Researcher: The target is a bacterial dTDP-4-dehydrorhamnose 3,5-epimerase, with this sequence: MIQDVEVREAITHEDERGEIVEMLSQSWGFHPAPVHHVYASMIRPGKVKGWVYHKHQCDRMFSLTGFVKYVLWDMRKDSPTHGLINEIYLTERNRGLLLIPPYVVHAVQNIGLIDAIFINMPTEPYNHESPDKYRVTPESVPYSFDKGPGW

The starting minibinder is: SEESEEERLKELAKLKAELAKLKKYMGKLEKHMNAQIAELIKKVKEAKADGDAEKKLKIYETQLARAKEWLKDNEDLFEDRIESTEEKIKALQ

Predicted starting complex, target first:
């Protein structure tokens, strides 16, 4: 596991009416930052969002529906896990909260056949005028995505 | 015509690549979910052995049943798409 990357298993409570899942609680001590900003993202089958990193925020990503692969690359030169790649698979039946620290490059792919939704709760407020989001050229990342299941 | 044959061969190659990817991702889904199901089976066994774990037992049994159902539903989706792709390939050969 890349240093400072964490996955907290989520428990979905279900009954005849439906389900409830807690995505994040301050009482867990998962990260000290409160929730400043929340967004949902949908990824169509086979599609990829990334490669990006942040200089200040951590991401707190939660897979809500579908079958999603999170790919992380540690480009931090002073990290004991420098150069390591992680593939983290999450589904709506194996949900977890993924912590991605600053300067860990990441991309997300929907590897299923239905639309996938994930929620992000970054540790910093969003600045629309100067977003903390930096792209990395795909050629500089030592990982290649397959295009998915033919969609 | 030569153009029509070239288009047929391009479409055939595209469909064969799509078929290979469908099989690859179905395999990845099965591997991931079978590992999760195995872990849930272990949690159910442990909760049954612990007489004070009645609430946890109900949670894990529900999660196990839903994981199996989700896997089956998604396997069916992949199998339907694989079959459809195979029929398109057969029609072009």
């Amino acid at each position: 596991m890349i240093q400072d990357v964490e996955v907290r298993e989520a428990i979905t409570h279900e009954d005849e009416r439906g389900e409830i899942v807690e995505m994040l609680s301050q009482s867990w001590g998962f990260h000290p930052a409160p929730v400043h900003h929340v967004y949902a993202s949908m990824i169509r089958p086979g599609k990829v969002k990334g490669w990006v990193y942040h200089k200040h925020q951590c991401d707190r990503m939660f897979s809500l529906t579908g079958f999603v692969k999170y790919v992380l690359w540690d480009m931090r030169k002073d990290s004991p896990t420098h150069g390591l790649i992680n593939e983290i698979y999450l589904t709506e039946r194996n949900r977890g909260l993924l912590l991605i620290p600053p300067y860990v490059v990441h991309a997300v792919q929907n590897i299923g056949l239905i639309d996938a939704i994930f929620i992000n709760m970054p540790t910093e407020p969003y600045n629309h005028e100067s977003p903390d989001k930096y792209r990395v050229t795909p050629e500089s990342v030592p990982y290649s995505f397959d295009k998915g299941p033919g969609w | 015509s030569e153009e029509s044959e070239e288009e047929r061969l391009k479409e055939l190659a595209k469909l064969k690549a799509e078929l290979a990817k469908l099989k690859k991702y179905m395999g990845k889904l099965e591997k991931h979910m079978n590992a999760q199901i195995a872990e849930l089976i272990k949690k159910v066994k442990e909760a049954k052995a612990d007489g004070d774990a009645e609430k946890k037992l109900k949670i894990y049994e529900t999660q196990l049943a839903r994981a199996k159902e989700w896997l089956k539903d998604n396997e069916d989706l992949f199998e339907d798409r694989i079959e459809s792709t195979e029929e398109k390939i057969k029609a072009l050969q």

Modeller: Every structure and binding outcome discussed here is a computational prediction rather than a measurement.

Researcher: What does F78R do, in the binder's second helix?

Modeller: It is predicted to weaken binding. F78 rests against target L113, whereas the arginine variant cannot be placed on the target with confidence. A charged group is probably a poor partner for that leucine. The starting design remains the parent.

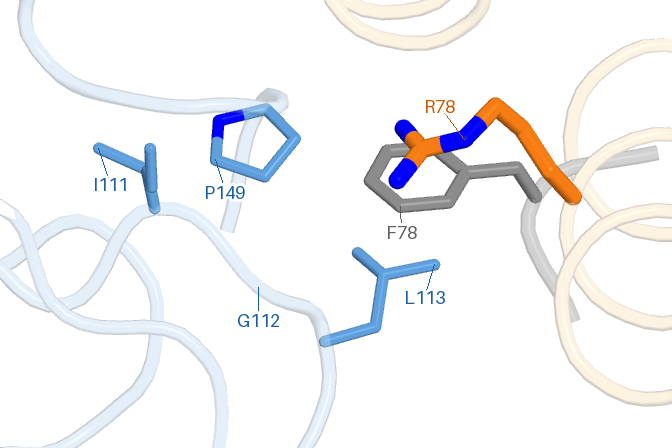
F78R laid onto the parent's pose near target I111, G112, L113 and P149, with the old side chain gray, the new one orange and target residues blue. Dashes in these pictures mark polar contacts in a single prediction; the description keeps to bonds found in a majority of the models.

Researcher: What about Y25M in the first helix, with R66N in the second?

Modeller: Predicted affinity falls, so neither is kept. In the parent, Y25 lies against target I111, D146, G148 and P149, while R66 touches target R93 and forms a salt bridge with E14. The variant has no reliable pose, and losing either the ring or the charge could be responsible.

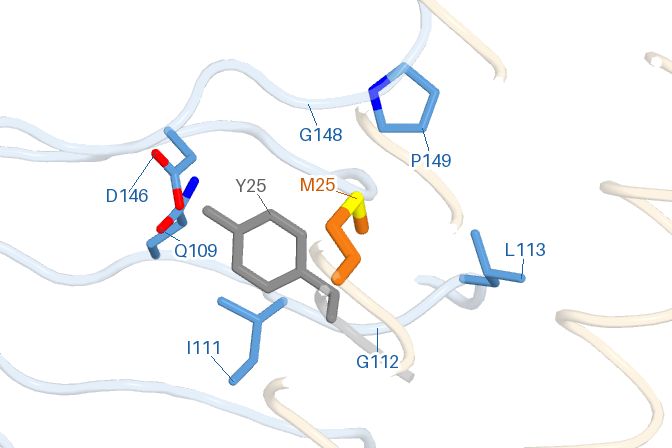
Y25M beside target I111, D146, G148 and P149.

Researcher: How do E39K in the first helix and I59N in the second fare?

Modeller: They are predicted to strengthen binding greatly, and this variant becomes the parent. I59 only grazes target I11 and H13, but N59 sits against H13 and hydrogen-bonds to the backbone of T12 and E14. A small amide seems well suited to this strand's available backbone groups. K39 brushes target E9, where E39 has no lasting contact, and may ease charge repulsion. The two contributions aren't separated.

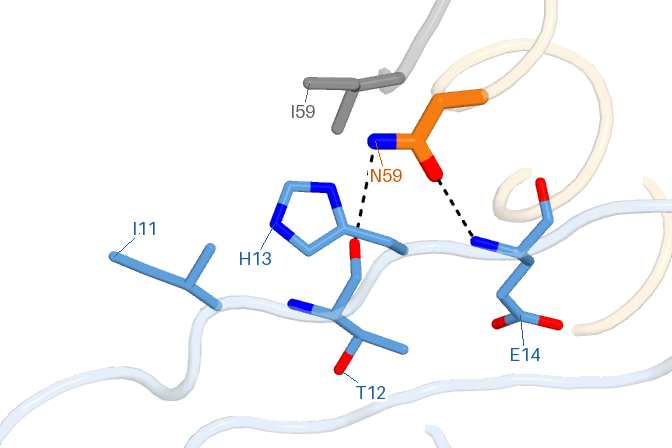
I59N alongside target I11, T12, H13 and E14.

Researcher: And E18F with K28I, both in the first helix?

Modeller: Predicted binding is improved, and both carry forward. E18 has no consistent partner, while F18 meets target P149, G150 and W151. I28 keeps the lysine's contact with target Y89 and adds F67. Each mutation puts a nonpolar side chain against target rings, so either could explain the gain.

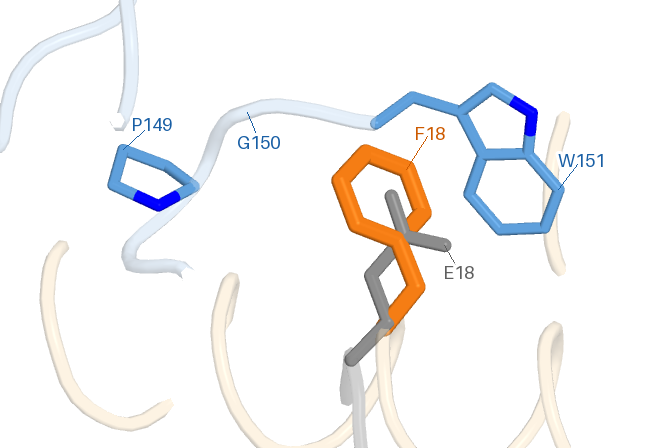
E18F near target P149, G150 and W151.

Researcher: What happens with N59E and W70S in the second helix?

Modeller: The pair is predicted to be severely damaging and is dropped. E59 hydrogen-bonds to target H13 but loses the backbone bonds. W70 covers target T91, E92 and R93 and hydrogen-bonds to E92, whereas serine reaches only R93. Binder M33 and Q36 also lose packing on target T91 and N94, suggesting that the whole patch loosens.

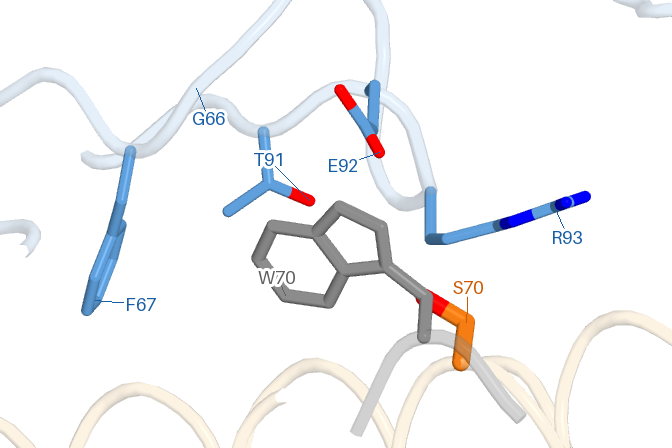
W70S with target T91, E92 and R93.

Researcher: Suppose F18E is combined with R66N.

Modeller: Predicted binding is essentially unchanged, and the parent stays. E18 merely skims target G150, giving up the ring's packing. N66 replaces a salt bridge to target E14 and backbone bonds to D15 and G18 with a hydrogen bond to E14. The contacts don't explain this tolerance, but it hints that K28I and Y25M matter more in their respective pairs.

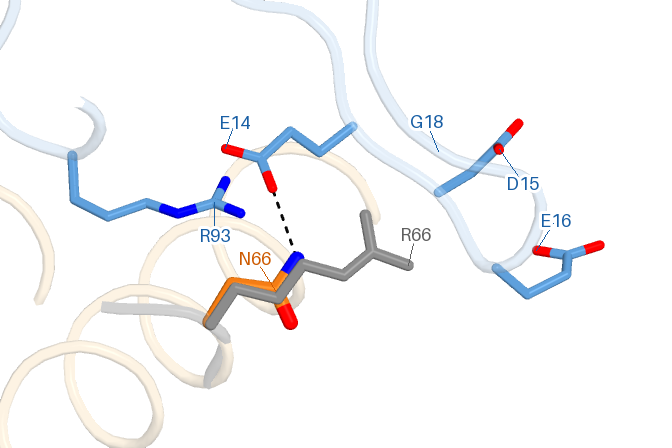
R66N among target E14, D15, G18 and R93.

Researcher: What of Y25E together with F78Y?

Modeller: Predicted affinity falls sharply, so both are discarded. E25 retains target I111 but loses the tyrosine's contacts with D146, G148 and P149, and its charge may repel D146. Y78 stays on target L113 and hydrogen-bonds to the I111 backbone. However, the binder shifts, and its K24 and K39 lose salt bridges to target D146 and E9.

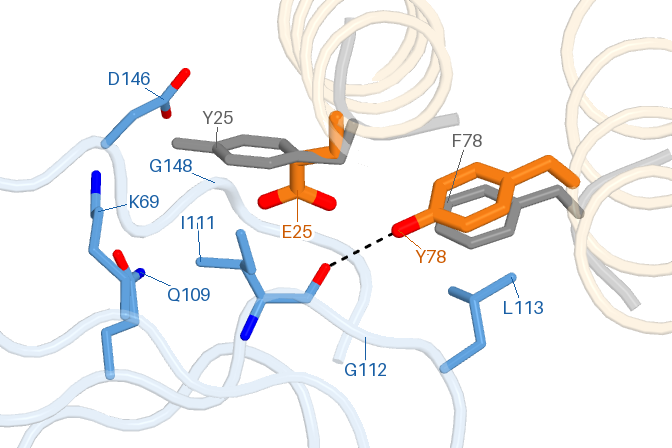
Y25E and F78Y around target K69, I111, L113 and D146.

Researcher: Does K58N, in the second helix, make a difference?

Modeller: It is predicted to be tolerated, without a clear gain, and isn't adopted. Lysine lightly touches target E14, and asparagine is similarly tenuous on E14 and D15. Binder L22 picks up target L113, to little apparent effect.

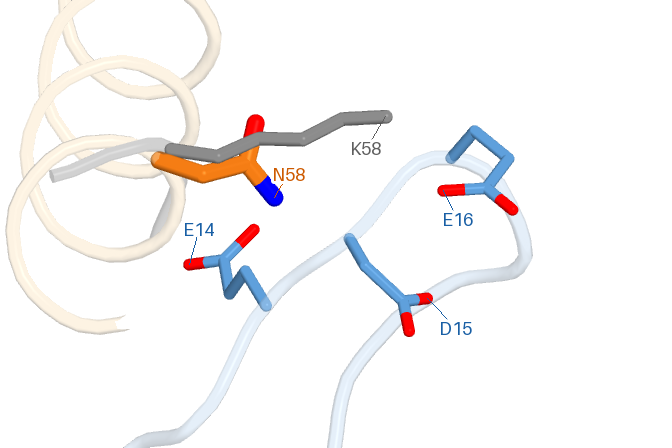
K58N near target E14, D15 and E16.

Researcher: How about E11G and F18T in the first helix?

Modeller: Predicted affinity holds about level, and the parent is retained. G11 loses a faint contact with target W151, and T18 only brushes P149 where phenylalanine spans P149 to W151. Again, the ring at binder position 18 looks dispensable.

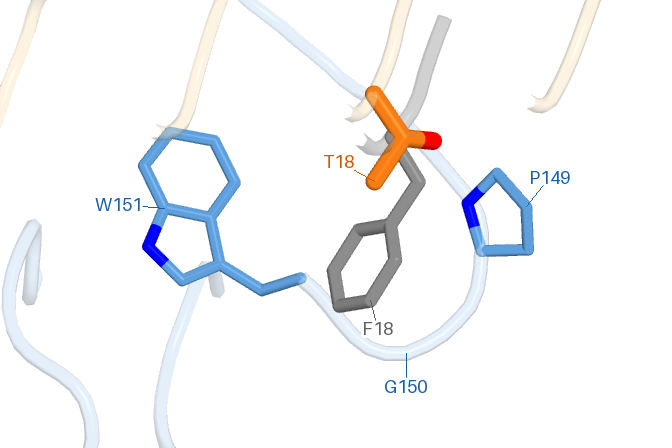
F18T beside target P149, G150 and W151.

Researcher: What follows from H32M in the first helix, plus F78W?

Modeller: They are predicted to destabilize the complex and are left out. M32 extends beyond target Y89 to F67, T91 and N94, while W78 keeps target L113 and trades P149 for F67 and G112. Meanwhile binder M33 and Q36 lose packing on T91 and N94, and N59 loses its bond to target T12. The new side chains may gain contacts at the expense of existing ones.

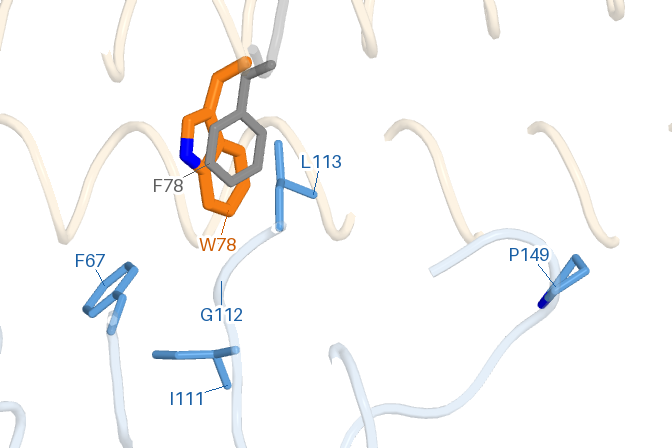
F78W with target F67, G112, L113 and P149.

Researcher: And Q63M with W70N, in the second helix?

Modeller: Predicted binding is greatly reduced, so the parent stands. M63 lies against target H13 and E14 but cannot make glutamine's hydrogen bond to the T12 backbone. N70 still bonds to target E92 and touches R93, yet loses the packing on T91 and E92. As with W70S, binder M33 and Q36 lose contacts too. Tryptophan's bulk probably supports this patch, though neither variant changes it alone.

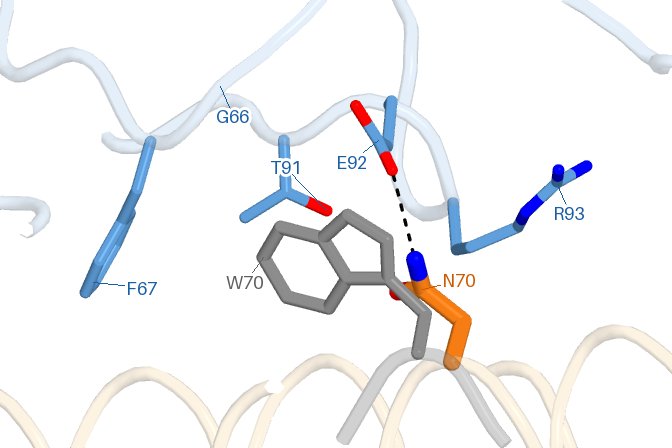
W70N facing target T91, E92 and R93.

Researcher: What do K14G and Y25Q do in the first helix?

Modeller: They are predicted to weaken binding and aren't kept. G14 gives up lysine's packing on target W151 and scarcely reaches P149. Q25 contacts target I111 and W151, but lacks tyrosine's hydrogen bond to D146 and its spread across that loop. This fits a preference for tyrosine, although each replacement comes with another mutation.

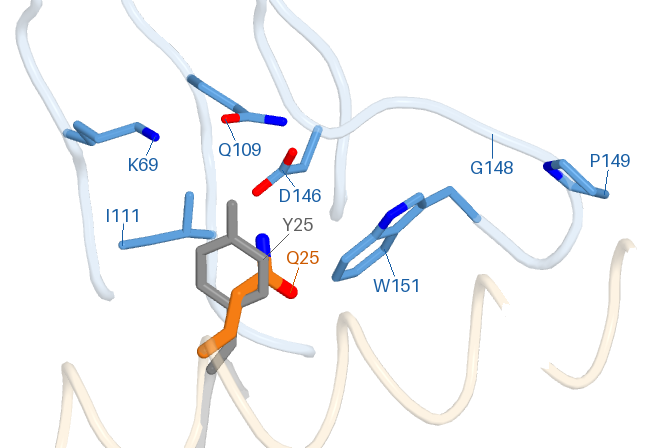
Y25Q among target I111, D146, P149 and W151.

Researcher: What if K14I is paired with N59Q?

Modeller: Predicted affinity drops, leaving the parent in place. I14 has only a glancing contact with target W151. Q59 stays against target H13 but loses the backbone bonds to T12 and E14. Glutamine has the same amide as asparagine, so its extra length may put that group out of register.

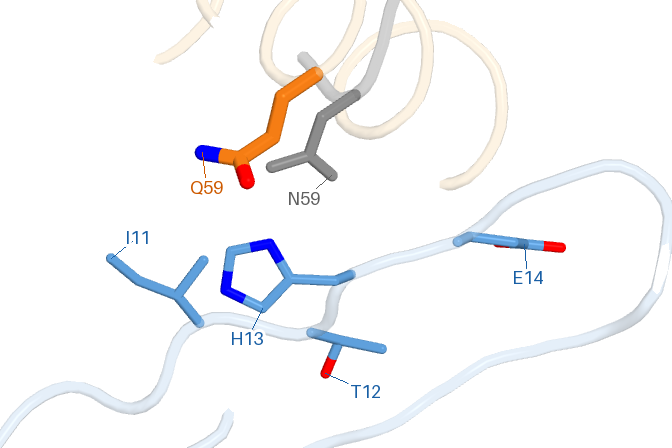
N59Q alongside target T12, H13 and E14.

Researcher: How does K21V fare, in the first helix?

Modeller: It is predicted to be advantageous and joins the parent. K21 rests on target D146, and valine keeps that contact while adding W151, although binder F18 loses target G150. This mutation stands alone, so it earns the credit, probably because a compact nonpolar group fits against the tryptophan ring.

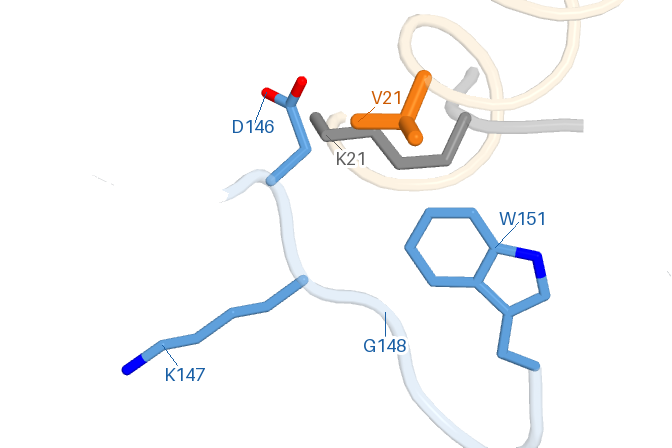
K21V near target D146, K147, G148 and W151.

Researcher: What about K39R?

Modeller: Predicted binding is reduced, so lysine stays. K39 grazes target E9, while R39 grazes N94 instead, and binder K43 gains a salt bridge to E9. These contacts don't account for the decline.

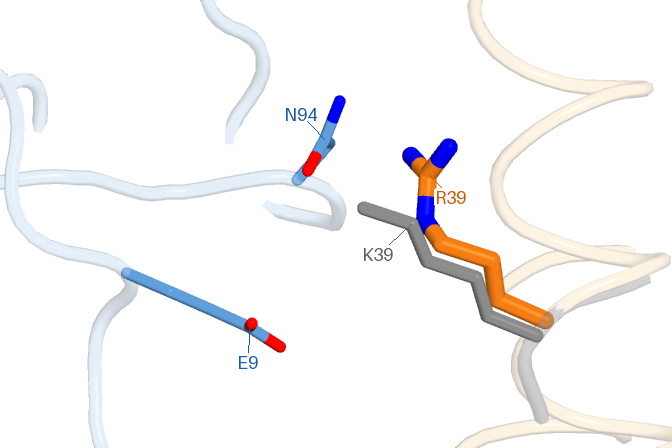
K39R with target E9 and N94.

Researcher: And Q36R in the first helix, combined with Q63M?

Modeller: The combination is predicted to be damaging and is set aside. R36 gains a salt bridge to target E9 and a hydrogen bond to N94, but loses glutamine's bond to the R93 backbone. M63 keeps target E14 and loses T12, including the backbone bond. Binder K58 and T62 also lose target E16 and D15. The new polar contacts apparently fail to compensate.

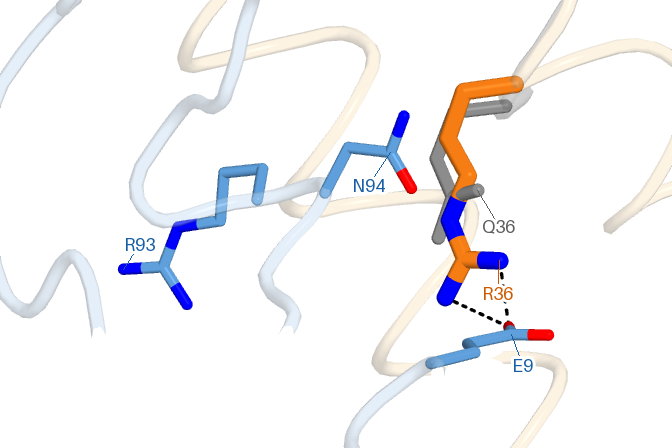
Q36R beside target E9, R93 and N94.

Researcher: What is the effect of F18E with N59I?

Modeller: They are predicted to destabilize the complex markedly, and neither is retained. E18 keeps target P149 but loses G148 and W151. I59 hardly touches target H13, and its side chain cannot hydrogen-bond to the E14 backbone. Further off, binder Y25 loses its bond to target K69. Since F18E is tolerated in another pairing, losing N59 is the likelier cause.

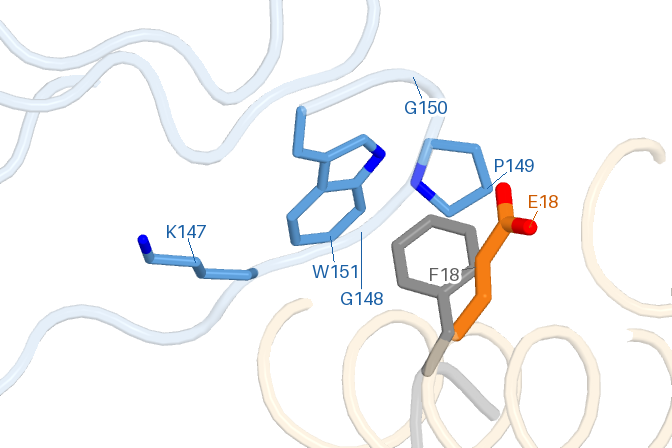
F18E near target G148, P149 and W151.

Researcher: Which design comes out best overall?

Modeller: The one carrying E18F, K21V, K28I, E39K and I59N, with predicted binding greatly improved over the start: SEESEEERLKELAKLKAFLAVLKKYMGILEKHMNAQIAKLIKKVKEAKADGDAEKKLKNYETQLARAKEWLKDNEDLFEDRIESTEEKIKALQ

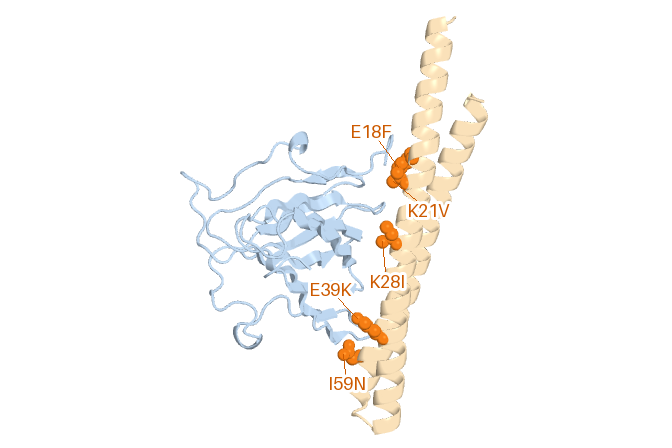
The final complex, with the target pale blue, the binder pale orange and side chains that differ from the start as orange spheres.

Researcher: So what does this target want from a binder?

Modeller: Along the target's T12 to E14 strand, the predictions favor amides that reach the backbone, namely binder N59 and probably Q63. Elsewhere they favor aromatic packing: binder W70 across target T91 to R93, Y25 against target I111 and D146, and F78 on target L113. Compact nonpolar side chains suit binder position 21, beside target W151, and probably 28, beside target Y89. Binder positions 11, 18, 58 and 66 look more forgiving.

The predictions argue against shrinking W70, replacing Y25, putting arginine at 78 or 39, and lengthening N59 or making it nonpolar. They also caution against gaining side-chain contacts at the cost of backbone hydrogen bonds. Many of these preferences come from paired mutations, so the share of any one residue remains an inference.